Scientist: The surface this antibody Fv covers on UPF0235 protein EA379_00945 combines helices, short stretches of strand and neighbouring loops, with charged side chains scattered among alanines and glycines.

The target sequence is: MTTIIEPQPDGAILLRVKAVPGARRDAIAGPLGDRLKVRVSAPPEGGRANAAICAMVAAALGVRQRDVEVVSGRSAPEKSLRVRGAPADAAARLGV

The starting heavy and light chains are: VH: QVQLQESGPGLVKPSQTLSLTCTVSGDFETPPLWNWIRQPPGKGLEYIGYINFRGSTKYNPSLKSRVTISRDTSKNQFSLKLSSVTAADTAVYYCASLFQGYWGQGTLVTVSS VL: DVVMTQTPLSLPVTLGQPASISCKSSQSLLSRKGKTFLNWFQQRPGQSPKRLISLVSDRASGVPDRFSGSGSGTDFTLKISRVEAEDVGVYYCWQDLPASQTFGQGTKLEIK

Colleague: Every structure and binding effect here comes from computation rather than measurement. Numbering runs sequentially along each chain, without an antibody scheme. At the start, the heavy chain lies over target A29 to P31 and A92 to V96, while the light chain covers the regions around target R64 and G85. Both reach target R93.

Scientist: What does heavy L33Q do?

Colleague: It is predicted to be harmful. The leucine, in CDR-H1, rests against target R93. With glutamine there is no reliable pose, so I can only infer that this spot suits a nonpolar side chain. Leucine stays.

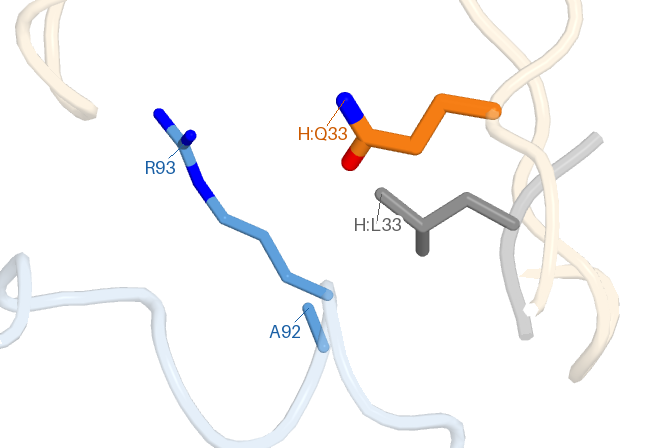
Heavy L33Q beside target A92 and R93, with the old side chain gray, the new one orange and target residues blue. Only one of the repeated predictions is pictured each time, with dashes for its possible hydrogen bonds; the text counts only contacts that most of the models share.

Scientist: And light P98Y, in CDR-L3?

Colleague: That is predicted to be harmless, with no real gain. Proline lies against target A88 and D89, whereas tyrosine only grazes A88. Elsewhere, light L97 gains a backbone hydrogen bond with target A88 and light K33 loses one to target G11. Such shifts may cancel out, and proline is retained.

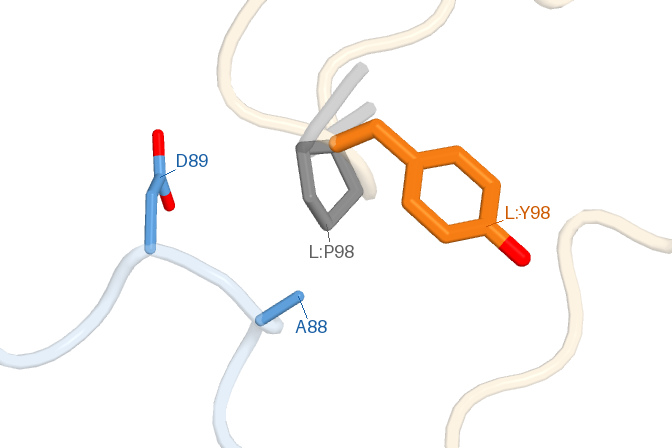
Light P98Y with target A88 and D89.

Scientist: How does heavy L33V fare?

Colleague: Valine is predicted to be harmful too. Leucine's contact with target R93 again gives way to an uncertain pose. Since valine is nonpolar but shorter, reach and shape probably matter as well. The starting design remains the best so far.

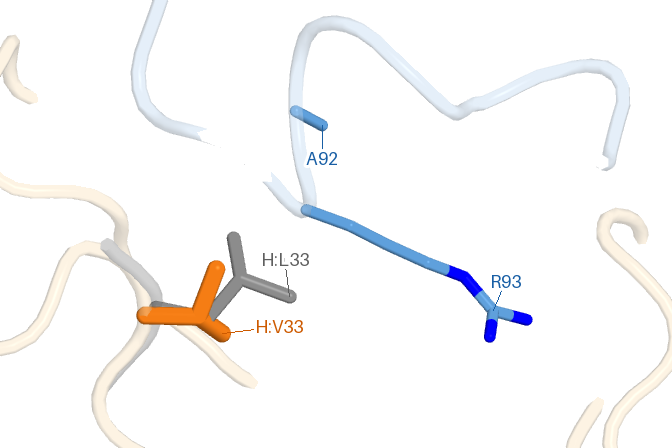
Heavy L33V near target A92 and R93.

Scientist: What about heavy N52F, in CDR-H2?

Colleague: The prediction is that it is harmful. Asparagine sits against target G95, and the mutant cannot be placed with confidence. A bulky ring may fit poorly so near the target backbone, but no new contacts confirm that. It is left out.

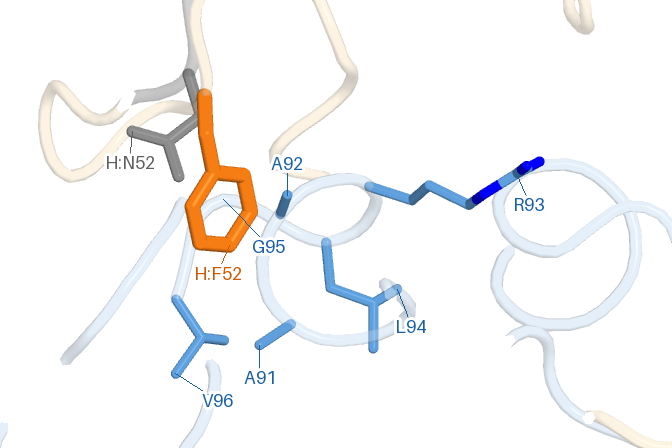
Heavy N52F laid onto the earlier design's pose, with target A91 through V96.

Scientist: Suppose heavy L33Y/light D96E come together?

Colleague: The pair is predicted to be very harmful, and neither is kept. Both original residues hold target R93: heavy L33 by packing, light D96 by a salt bridge and a backbone hydrogen bond. The mutant has no dependable pose. Disturbing that arginine from both chains could explain it, though the blame cannot be divided.

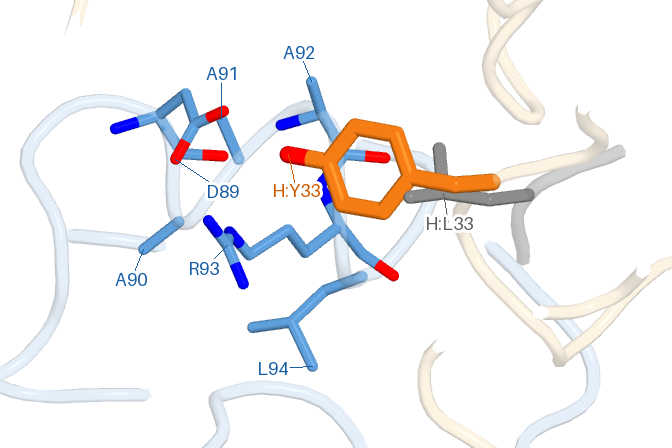
Heavy L33Y laid onto the earlier design's pose, with target D89 through L94.

Scientist: What happens with light K35N, in CDR-L1?

Colleague: This one is predicted to be helpful. Lysine forms a salt bridge with target D67, but brings its positive charge close to target R64. Neutral asparagine hydrogen-bonds to both, and to the backbone of target G85. That seems to suit a patch of mixed charge, although light K33 and D96 each lose a hydrogen bond. The mutant becomes the best design so far.

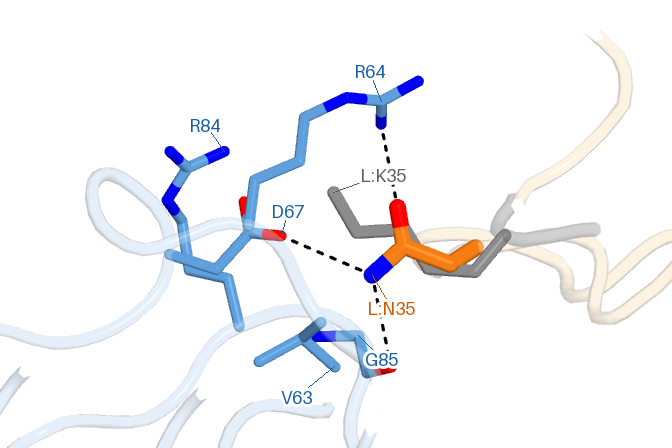
Light K35N among target R64, D67 and G85.

Scientist: On that background, what does heavy F99I do?

Colleague: It is also predicted to be helpful, and carries forward. In CDR-H3, phenylalanine and isoleucine both lean on target R93. The smaller side chain may fit more comfortably, but the contacts do not explain the gain.

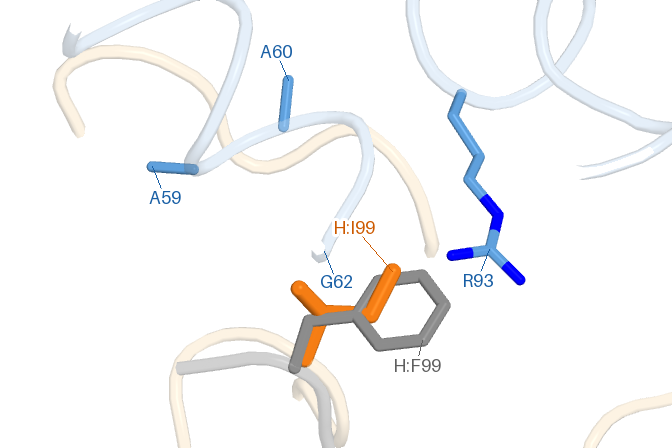
Heavy F99I with target A59, A60, G62 and R93.

Scientist: And light N35F?

Colleague: Strongly harmful, by the prediction. Phenylalanine lies against target D67, R84 and G85, but gives up asparagine's hydrogen bonds, and heavy I99 loses touch with target R93. The ring probably covers polar groups without offering them a partner. Asparagine stays.

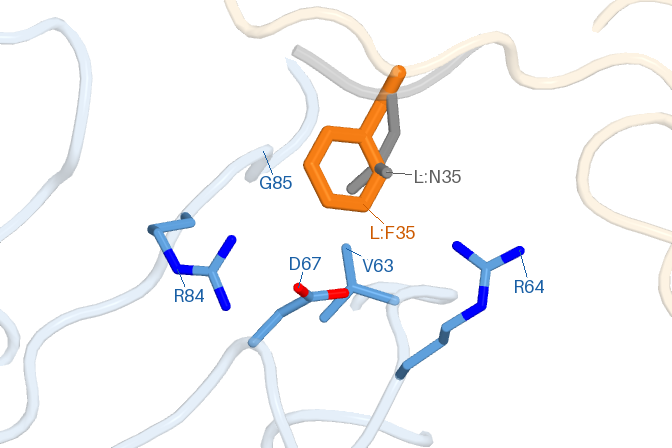
Light N35F among target R64, D67, R84 and G85.

Scientist: Does heavy T30S change anything?

Colleague: It is predicted to be harmless but no better. In CDR-H1, threonine touches target A60, while serine instead meets target I28 and hydrogen-bonds to its backbone. It looks like an even trade, so threonine remains.

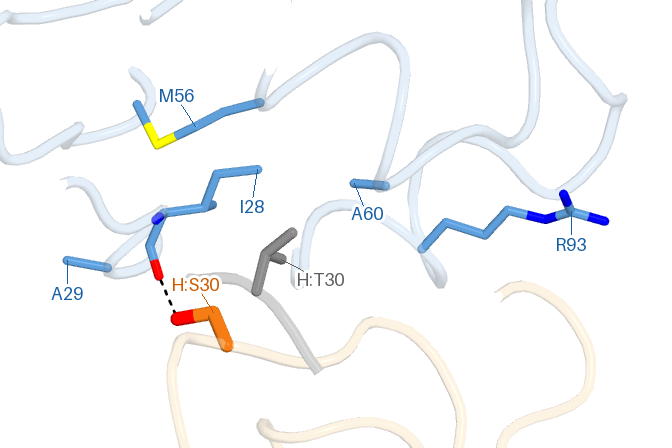
Heavy T30S with target I28, A29, M56 and A60.

Scientist: What of the charge reversal heavy D27K, in the same loop?

Colleague: That comes out as harmless in the prediction, and is not adopted. In the best design so far, aspartate forms a salt bridge with target R25, which lysine scarcely reaches. Heavy F53 picks up contact with target A29. Either that compensates, or the bridge contributes little.

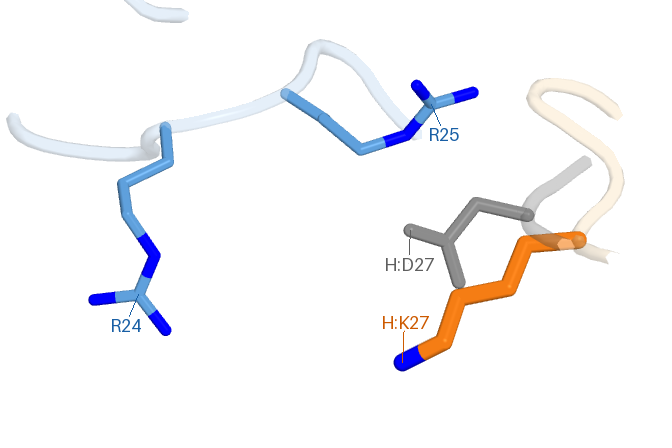
Heavy D27K beside target R24 and R25.

Scientist: How about light N35S?

Colleague: Serine is predicted to be harmless. It lacks asparagine's hydrogen bonds to target R64 and D67, yet still bonds to the backbone of target G85. Taken with lysine and phenylalanine, this suggests that what counts is a small, neutral, polar residue engaging that backbone. With nothing gained, asparagine is kept.

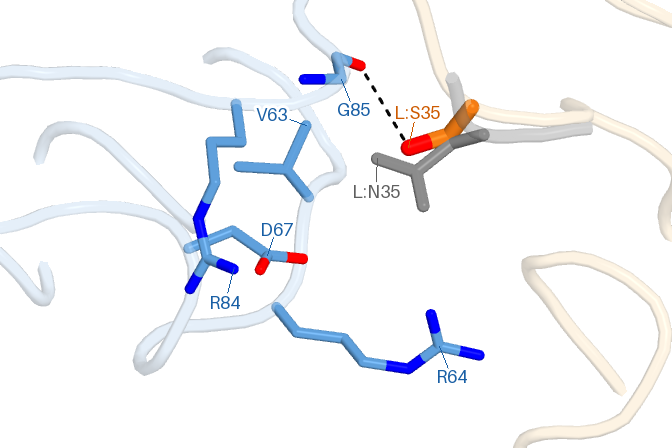
Light N35S among target R64, D67 and G85.

Scientist: What does light K33G/P98M give?

Colleague: Together they are predicted to be helpful, and both enter the best design so far. The CDR-L1 lysine has no stable contact by now, and glycine only brushes target D10, G11, R84 and G85. Methionine touches target A88 more lightly than proline does. Elsewhere, light S31 gains a hydrogen bond to the backbone of target G85, the backbone of heavy F28 bonds to target R25, and light D96 no longer sits near the like charge of target D89. The loops may settle better, but neither mutation can take the credit alone.

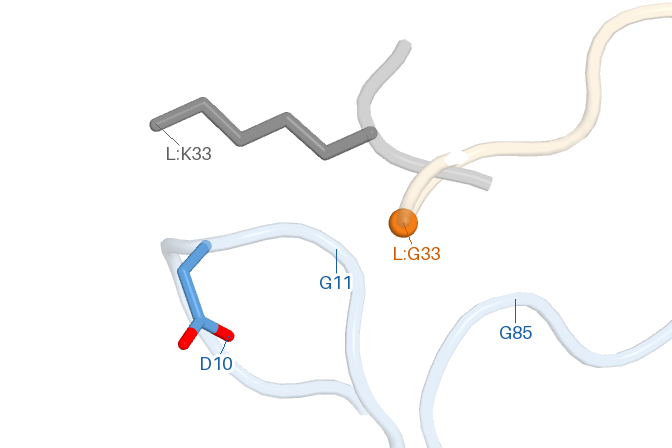
Light K33G with target D10, G11 and G85, the old binder laid onto the new pose.

Scientist: And heavy N52E?

Colleague: It is predicted to be very harmful, so asparagine stays. Here asparagine hydrogen-bonds to the backbone of target A92, while glutamate merely rests against that residue. Heavy P32 also loses target A60 and R93, and heavy F28 loses its bond to target R25. Like phenylalanine, glutamate is larger and has no side-chain hydrogen bond donor, which may explain both results.

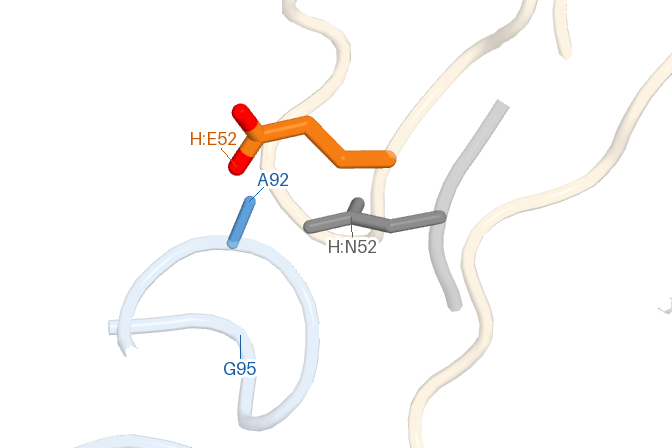
Heavy N52E beside target A92 and G95.

Scientist: What is the effect of light Q101K, in CDR-L3?

Colleague: The mutation is predicted to be helpful. Glutamine hardly meets target D89, whereas lysine forms a salt bridge with it. That attraction apparently outweighs the nearby positive charge of target R93. This is now the best design so far.

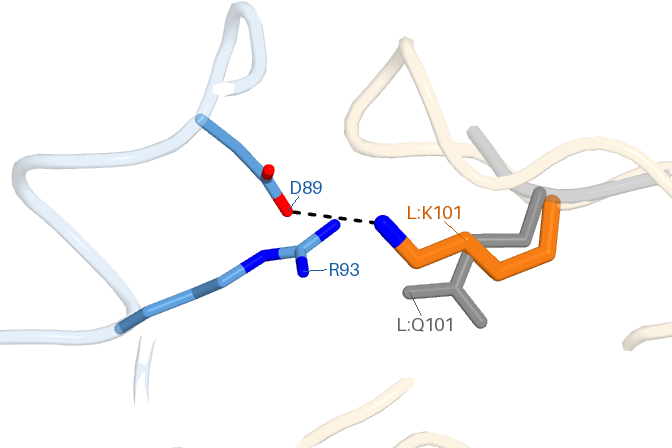
Light Q101K with target D89 and R93.

Scientist: Then light K101H?

Colleague: Histidine is predicted to be harmless, without displacing lysine. It replaces the salt bridge with a hydrogen bond to target D89 and avoids the like-charge pairing with target R93. Either kind of polar link to that aspartate seems to serve.

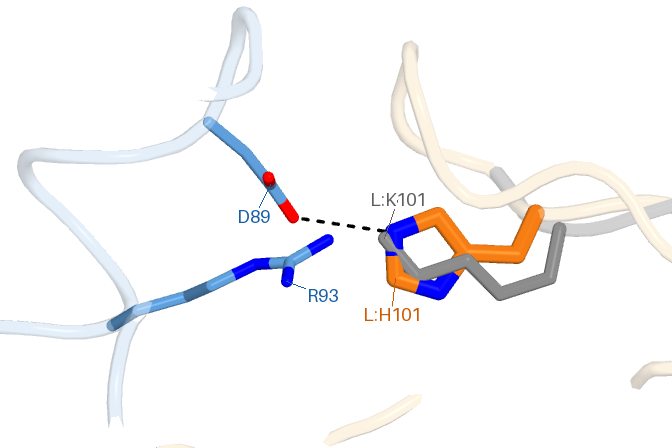
Light K101H with target D89 and R93.

Scientist: How does heavy F53K, in CDR-H2, compare?

Colleague: Harmless, according to the prediction, but no improvement. Phenylalanine nestles against target I28, L94 and G95. Lysine instead hydrogen-bonds to the backbone of target I28, while heavy R54 loses its contact with target G30 and its bond to target G95. Added light chain packing on target G85 and A88 may help balance this. Phenylalanine remains.

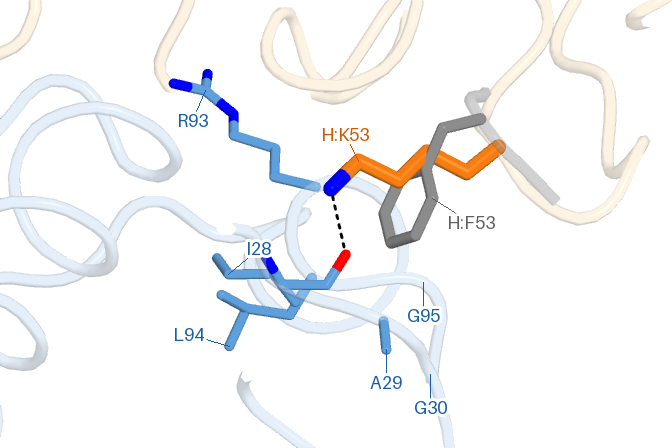
Heavy F53K among target I28, G30, L94 and G95.

Scientist: And light G34N, in CDR-L1?

Colleague: It is predicted to be harmless, and is not carried forward. Glycine skims target G85, and asparagine does little more, skimming target R84 and G85. Some packing appears elsewhere, including heavy E29 against target R25, without any clear benefit.

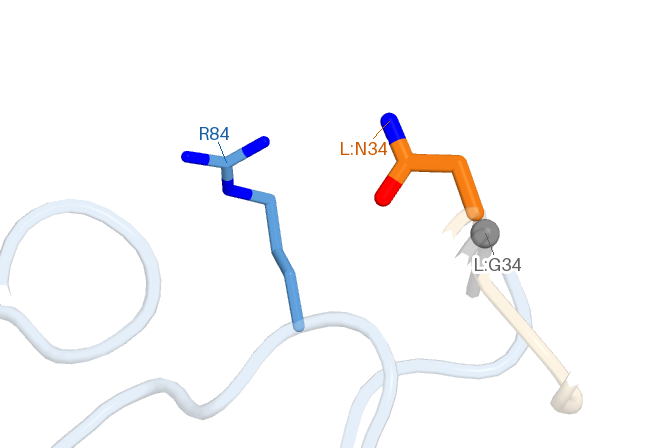
Light G34N beside target R84.

Scientist: Which design comes out best overall?

Colleague: The one with heavy F99I and light K33G/K35N/P98M/Q101K. It is predicted to be far better than the start, and its interface is modelled with confidence.

Its sequences are: VH: QVQLQESGPGLVKPSQTLSLTCTVSGDFETPPLWNWIRQPPGKGLEYIGYINFRGSTKYNPSLKSRVTISRDTSKNQFSLKLSSVTAADTAVYYCASLIQGYWGQGTLVTVSS VL: DVVMTQTPLSLPVTLGQPASISCKSSQSLLSRGGNTFLNWFQQRPGQSPKRLISLVSDRASGVPDRFSGSGSGTDFTLKISRVEAEDVGVYYCWQDLMASKTFGQGTKLEIK

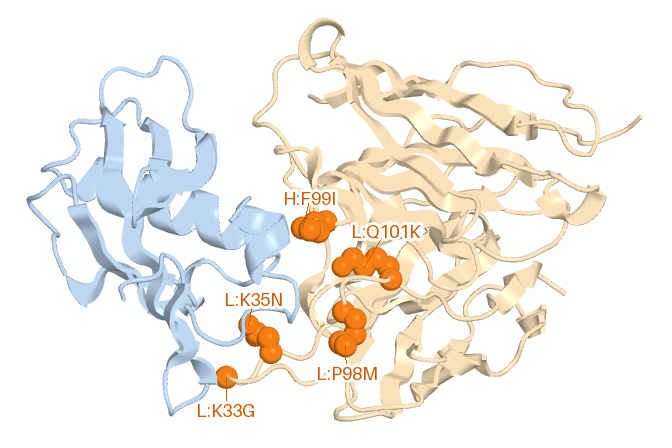
The whole final complex, with the target pale blue, the binder pale orange and side chains that differ from the start as orange spheres.

Scientist: So what does this target want from a binder?

Colleague: The predictions favor holding target R93 from both chains, with leucine at heavy 33, isoleucine at heavy 99 and a salt bridge from light D96. They favor small, neutral, polar residues where the target offers its backbone: asparagine at heavy 52 for target A92, and asparagine or serine at light 35 for target G85. Target D89 is best met by lysine or histidine at light 101. Glycine at light 33 and methionine at light 98 are supported only as a pair. Light F37, L55 and D58 cover the region of target V63, R64 and P87, though no mutant tests them.

There appears to be latitude at heavy 27, 30 and 53 and at light 34. What the predictions argue against is glutamine or valine at heavy 33, phenylalanine or glutamate at heavy 52, lysine or phenylalanine at light 35, and enlarging heavy L33 and light D96 together around target R93.